# Minibinder design against a Cyanophyceae transposase

The target is a transposase from Cyanophyceae, possibly a single domain of it.

Target sequence: MPHLQILNSIEKQALEHLAATSSDEVSKRAKILLGLDEGKKYLAIAEEIGVTEKSIAKWKKRWTSSTISSETQESAIAKANEVLGVNVGRPKKCKSTEASKIVEISEWSKNRKPSRSKHHYHMQVAEEAKSRGLPALSPRSIGRILEAQP

Starting binder sequence: QSKLEEFLALVKESKKSGSREGTIRNFRRLFRKYKDLDLESLKSFIKEVAYYIREKGDPEYADEKLERVESVNDRQELDFIAWQIFQYMIENQ

This is the structural model for those sequences.
Amino acid sequence: MPHLQILNSIEKQALEHLAATSSDEVSKRAKILLGLDEGKKYLAIAEEIGVTEKSIAKWKKRWTSSTISSETQESAIAKANEVLGVNVGRPKKCKSTEASKIVEISEWSKNRKPSRSKHHYHMQVAEEAKSRGLPALSPRSIGRILEAQP
Amino acid sequence: QSKLEEFLALVKESKKSGSREGTIRNFRRLFRKYKDLDLESLKSFIKEVAYYIREKGDPEYADEKLERVESVNDRQELDFIAWQIFQYMIENQ
């Protein structure tokens, strides 16, 4: 059976770029789509990249369901960024020194306070950070800061 | 020179392997090693590679990339330019 081609050449270049230059998680998602475009079977992709077949189906569906135009390099990059969850151009809400203190507070809080959920944990970190004189940050901002750390 | 030499070595390794997976892996090693360069340092590195290309006989390509690098102030766009140059060198040396 012929394999289903899901990428045009401009999209392929954008995804190769993300596979090479993005976070580990975004890189894996880009590699999933590249593997599918090459006609690799789900099992081969899963074993090669270290992902589940369920994850492959998820990212295939997100890509093929997107209506974002990808006729130019810029629009293909924009589509890839949007579909694969890249936060390009989002302004930072806190300085790097403040982010380091947020990481320290998160570890302190984890070791001392039980939390009911990830959101509750981030709320606790935000409250402690505010009490220490850091900017008032939302739980979502706390989550983004912690996820951005290596 | 050290960054340029490493870039060229990874181009050579990628040409030898001949695979997309190997090319991505090699560029990713370079990218991760230099991910903390500030914007101006990254521009300087890309310019150094472009100057090498100009000296090797493709001034039109090099001058296009030099102009593009000067106009860009976004990290993802600079990384994309570096990736394009990496692939160009693999395909056209």

All structures and binding effects here are computed predictions, and however plausible, none has been measured.

## The binder's helix 5 near target Glu74 and Ile77

The first step, E77M, has a strongly positive predicted effect. The binder's Glu77, on helix 5, makes no lasting contact with the target, whereas methionine packs against the target's Glu74 and Ile77. A flexible, nonpolar side chain probably suits this patch because it can cover the isoleucine without placing a negative charge beside a glutamate.

Nearby, the binder's Arg68 gains a salt bridge to target Glu74, its Phe80 reaches target Ala14, and its Gln84 forms a hydrogen bond to target Gln13. This variant becomes the current lead.

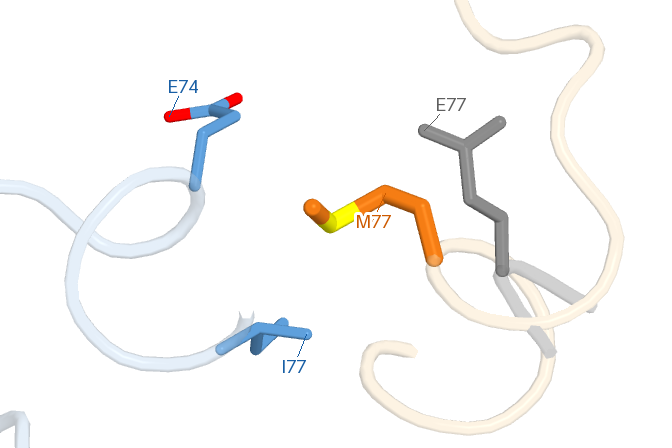
E77M is shown with the old side chain in gray, the new one in orange, and the target's Glu74 and Ile77 in blue. Throughout, dashed lines are the polar contacts of just the one model drawn; a bond that most other predictions lack is treated as absent in the text.

## Contacts along the binder's helices 2 and 5

The next step combines F31Y/Q84L, and the predicted effect is positive. On binder helix 2, Tyr31 rests against target Thr21 just as the phenylalanine did. On helix 5, Leu84 replaces the glutamine's hydrogen bond to target Gln13 with packing against the same residue. A salt bridge from binder Arg32 to target Asp24 is lost.

Leucine favors helices and can cover the nonpolar part of a glutamine, while tyrosine keeps a ring and adds a hydroxyl that tolerates water. Either could help, and since neither is tested alone, the credit cannot be assigned. Both join Met77 in the current lead.

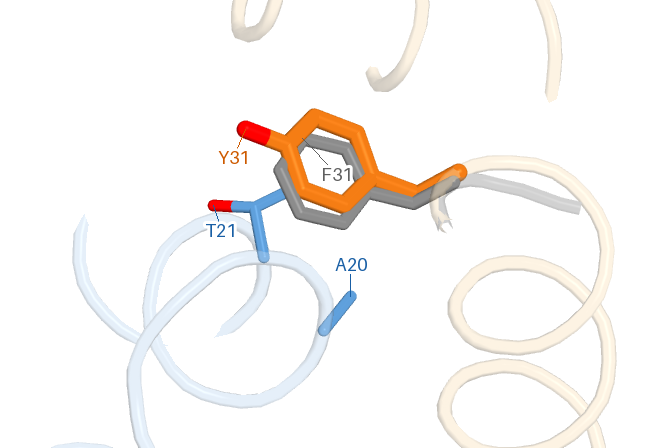
A close-up of F31Y includes the target's Ala20 and Thr21.

For I24Y, the predicted effect is strongly negative. The binder's Ile24, on helix 2, sits against target Ala19 and Ala20. Tyrosine keeps those contacts and extends to target Lys31, but the binder shifts on the target. Although binder Glu21 picks up a salt bridge to that lysine, binder Arg20 loses its packing on target Glu16 and Leu34 and its hydrogen bond to the Leu34 backbone.

Alanines let a partner helix approach closely, so the larger ring probably cannot fit without displacing its neighbors. The current lead keeps Ile24.

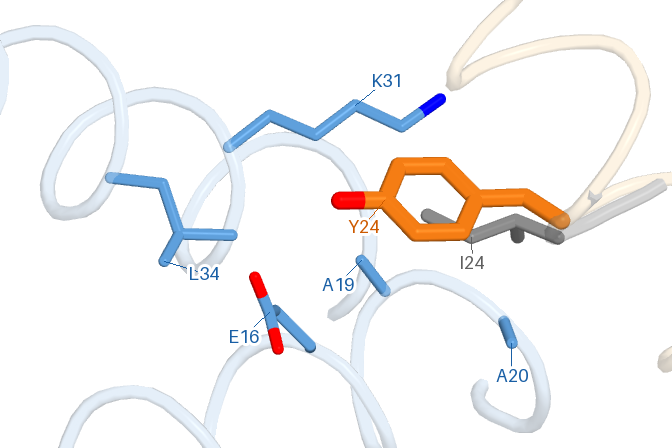
I24Y appears near target Glu16, Ala19, Ala20, Lys31 and Leu34, with the old binder overlaid on the new pose.

R20M has a large negative predicted effect. In the current lead, Arg20 on binder helix 2 forms salt bridges with target Glu16 and Glu38, packs against both and against Leu34, and donates a hydrogen bond to the Leu34 backbone. Methionine retains only the packing on Glu16.

The mutation does remove a positive charge from the vicinity of target Lys12, but that relief appears minor beside the lost polar interactions. This acidic site seems to need the arginine's charged tip as well as its length, and Arg20 stays.

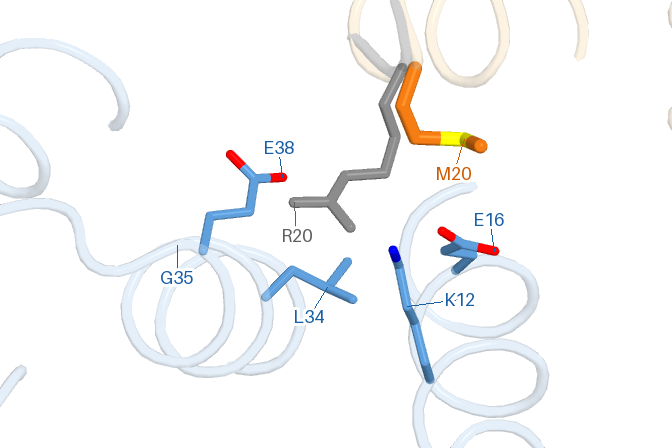
R20M is drawn among the target's Lys12, Glu16, Leu34, Gly35 and Glu38.

With F27L, the predicted effect is negative by a wide margin. The binder's Phe27, also on helix 2, lies against target Ala20 and Thr21, while leucine makes no consistent contact. The pose moves, and although binder Leu84 now touches target Gln73, binder Arg20 again gives up its packing on target Glu16 and Leu34 and its backbone hydrogen bond.

Being hydrophobic is evidently not enough here. The ring probably supplies the reach needed to meet these small target side chains, and the current lead retains it.

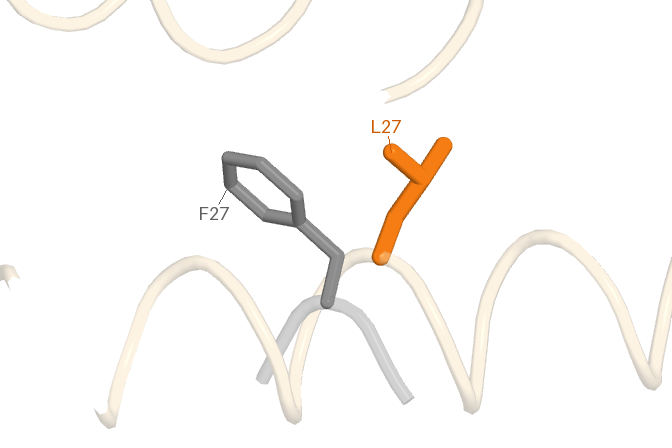
F27L is shown with the old binder overlaid on the new pose and no target residue near enough to draw.

## The surface around target His17 and Asn81

The predicted effect of Q76R is strongly negative. Gln76 on binder helix 5 packs against target His17 and Ile77 and hydrogen bonds to target Asn81. Arginine still touches Ile77 and Asn81, but loses both the hydrogen bond and the His17 contact. Farther away, binder Arg28 loses its hydrogen bond to the backbone of target Ala20.

A glutamine amide can both donate and accept hydrogen bonds, whereas the longer arginine side chain only donates. The site may depend on an amide held at just this distance, so Gln76 is kept.

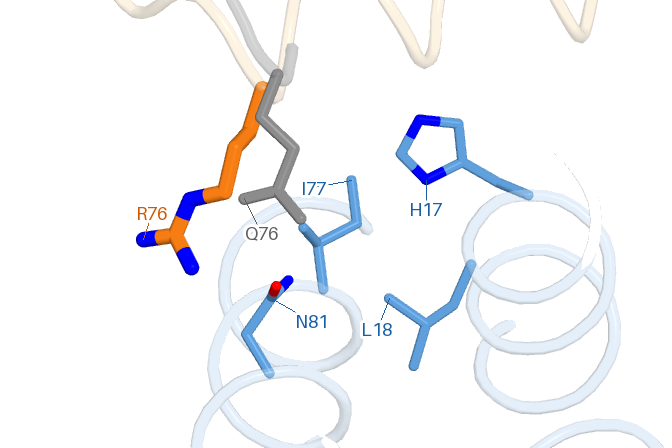
The view of Q76R includes target His17, Leu18, Ile77 and Asn81.

F80W also carries a large negative predicted effect. The binder's Phe80, on helix 5, nestles among target Gln13, Ala14, His17, Gln73 and Ile77. Tryptophan touches the same residues, while binder Gln76 loses its contact with target His17.

The contacts alone do little to explain so large a drop. One possibility is that the double ring crowds a space that a single ring already fills. The mutation is not carried forward.

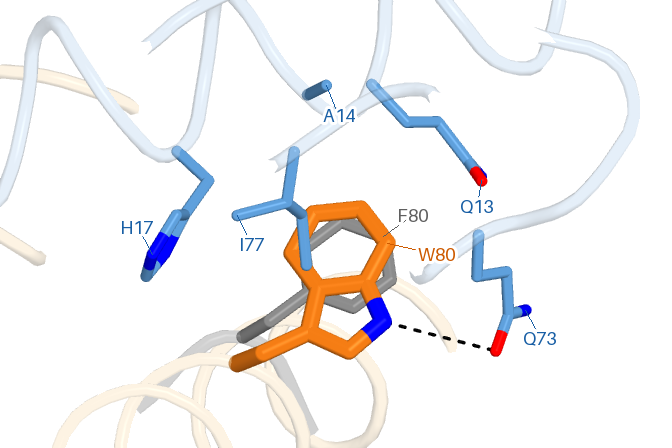
F80W is pictured with the target's Gln13, Ala14, His17, Gln73 and Ile77.

A smaller side chain at that position, F80V, gives a negative predicted effect, though a milder one than tryptophan. Valine keeps target His17 and Ile77 but no longer reaches Gln13, Ala14 or Gln73. The salt bridge from binder Arg68 to target Glu74 disappears, as does the hydrogen bond from binder Arg28 to the target Ala20 backbone.

Valine probably leaves the space underfilled, and its branching near the backbone is less suited to a helix. The current lead is unchanged.

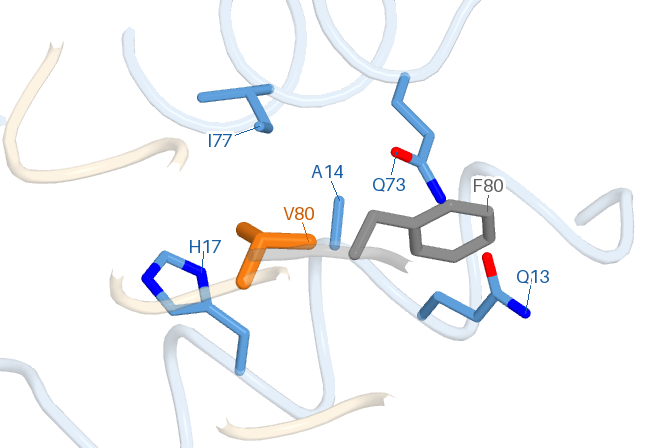
F80V is seen beside target Gln13, Ala14, His17, Gln73 and Ile77.

For F80H, the predicted effect is roughly neutral. Histidine keeps the phenylalanine's packing partners except target Ala14, and adds a hydrogen bond to target His17. Meanwhile, binder Gln76 loses contact with that histidine, and binder Trp83 with target Ala20.

The new bond may offset the reduced packing. Together with the tryptophan and valine results, this suggests that a flat ring of moderate size matters more here than hydrophobicity alone. With no gain, Phe80 remains in the current lead.

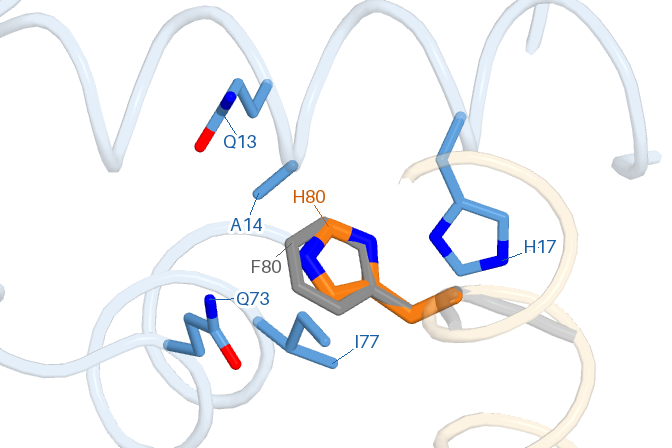
A close-up shows F80H with target Gln13, Ala14, His17, Gln73 and Ile77.

## Polar contacts and packing across both binder helices

R28I yields a strongly negative predicted effect. Arg28 on binder helix 2 hydrogen bonds to the backbone of target Ala19, Ala20 and Ser22, packs on Ala20, and forms a salt bridge with target Asp24. Isoleucine preserves only the packing. Binder Arg20 also loses its salt bridge to target Glu16, and binder Gln76 its contact with target His17, although binder Trp83 gains a hydrogen bond to the target Gln13 backbone.

Backbone carbonyls near the end of a helix often lack partners. Arginine probably satisfies them here in a way that a hydrocarbon side chain cannot, and it stays in the current lead.

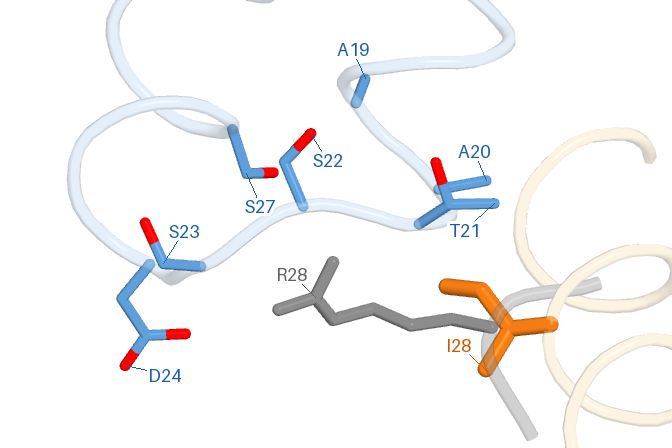
R28I is shown along the target stretch from Ala19 to Asp24, together with Ser27.

The paired mutations R20H/F80Y have a large negative predicted effect. No reliable bound arrangement emerges, so the new contacts are unknown. At binder position 20, histidine is shorter than arginine and mostly uncharged, making it a poor candidate to bridge target Glu16 and Glu38. At binder position 80, tyrosine adds a hydroxyl to a ring that may have little spare room.

Both explanations agree with earlier steps, but neither mutation can be singled out. Both are dropped.

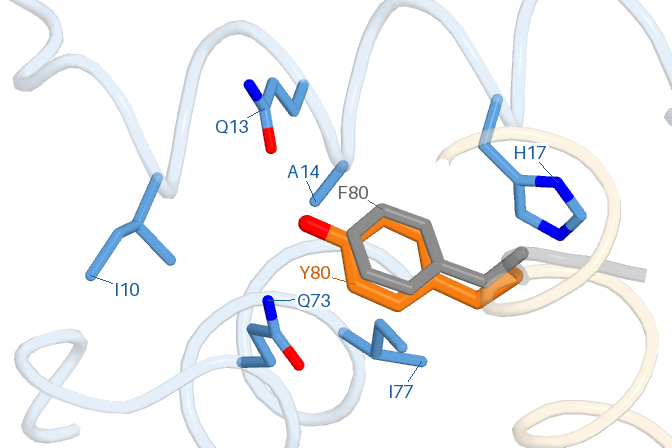
F80Y is drawn with the target's Ile10, Gln13, Ala14, His17, Gln73 and Ile77.

With Q76N, the predicted effect is again strongly negative, and the binder cannot be placed on the target with confidence. Asparagine keeps the amide of binder Gln76 but is one carbon shorter. It may be unable to reach target Asn81 while packing on target His17 and Ile77, and it is also less favorable in a helix.

Taken with the arginine result, this suggests that both length and end group matter. The current lead keeps its glutamine.

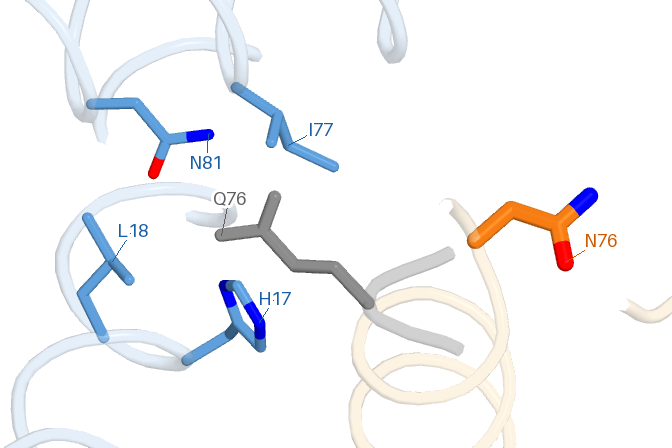
Q76N is overlaid on the earlier design's pose, near target His17, Leu18, Ile77 and Asn81.

Y31L/M77F produces a large negative predicted effect, with no dependable model of the complex. The first mutation removes the binder ring that rests on target Thr21. The second replaces the flexible binder methionine against target Glu74 and Ile77 with a rigid, bulkier group.

Either lost reach or crowding could be responsible, and this step cannot distinguish them. Tyr31 and Met77 both remain in the current lead.

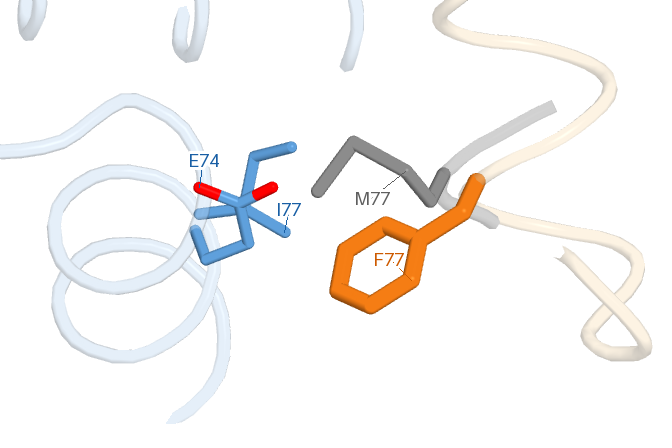
M77F appears next to the target's Glu74 and Ile77.

The predicted effect of F80P is strongly negative, and the binder's position on the target is uncertain. Proline removes the aromatic ring that lies between the target's Gln13, Ala14 and His17 on one helix and its Gln73 and Ile77 on another. It also lacks the backbone hydrogen needed for regular helical bonding.

The mutation may therefore distort binder helix 5 as well as empty the site, and it is set aside.

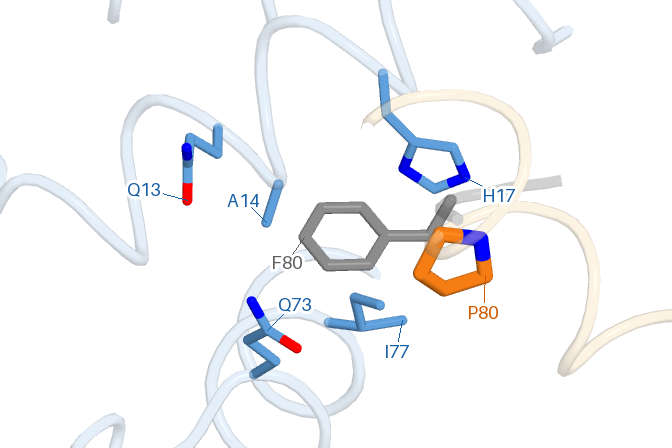
F80P is laid onto the earlier design's pose, with target Gln13, Ala14, His17, Gln73 and Ile77.

## The binder's helix 5 beside target Gln13 and His17

For L84F, the predicted effect is negative. Binder Leu84 packs only on target Gln13, while phenylalanine also reaches target Ile10 and Gln73. At the same time, binder Gln76 loses contact with target His17, and binder Trp83 with target Ala20.

The larger ring may win its extra contacts by loosening the fit of nearby residues, so touching more of the target is not necessarily an advantage. Leu84 stays.

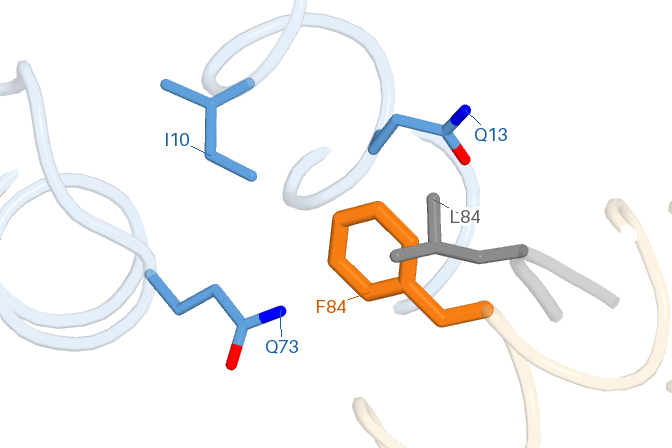
L84F is shown with the target's Ile10, Gln13 and Gln73.

D79S has a positive predicted effect. Asp79 on binder helix 5 only grazes target His17, whereas serine packs against it and hydrogen bonds to it through both side chain and backbone. The backbone of binder Phe80 gains a hydrogen bond to the same histidine. In exchange, binder Gln76 loses its His17 contact, and binder Arg28 its salt bridge to target Asp24.

A small, neutral hydroxyl probably lets the histidine settle closer to the helix than a carboxylate does. This variant becomes the current lead.

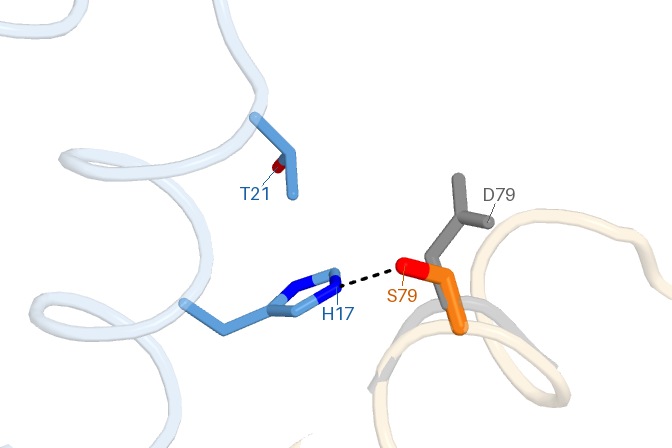
The view of D79S includes the target's His17 and Thr21.

## The resulting design and the target's preferences

The best design overall carries F31Y/E77M/D79S/Q84L. Its predicted binding is far better than that of the starting binder, and its interface is modelled with confidence.

Final binder sequence: QSKLEEFLALVKESKKSGSREGTIRNFRRLYRKYKDLDLESLKSFIKEVAYYIREKGDPEYADEKLERVESVNDRQMLSFIAWLIFQYMIENQ

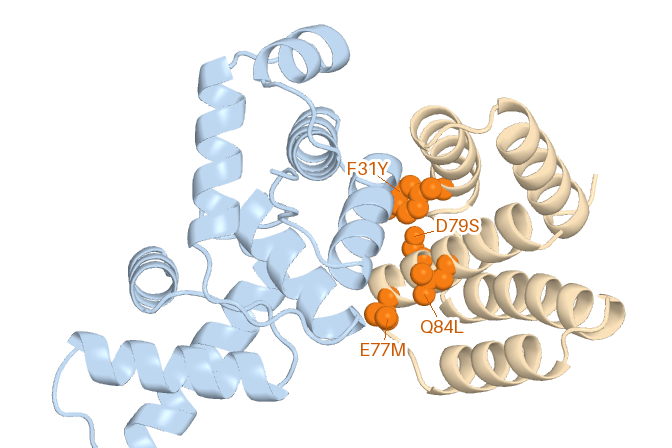
The whole final complex is shown with the target in pale blue, the binder in pale orange, and side chains that differ from the start as orange spheres.

On binder helix 2, the predictions favor arginine at position 20 to pair with target Glu16 and Glu38, and arginine at 28 to hydrogen bond to the backbone of target Ala19 and Ala20. They favor a compact hydrophobic residue such as isoleucine at binder position 24 and an aromatic ring at 27, covering the target's Ala19 to Thr21. Binder Tyr31 also meets Thr21, though its own contribution is untested.

On binder helix 5, the predictions favor glutamine at 76 for target Asn81, methionine at 77 for target Glu74 and Ile77, and serine at 79 for target His17. Binder position 80 suits a medium-sized flat ring, with phenylalanine and histidine about equal, and leucine is preferred to phenylalanine at 84. The binder's Trp83, against target Glu16 and His17, and its Arg68, paired with target Glu74, also contribute contacts but are never varied.

The predictions argue against nonpolar replacements for binder Arg20 or Arg28, larger rings at 24, 80 or 84, and leucine at 27. They also disfavor valine or proline at 80, arginine or asparagine at 76, and the original acidic residues at 77 and 79. Overall, they favor preserving the established contacts and giving loosely engaged positions neutral side chains that fit without displacing their neighbors.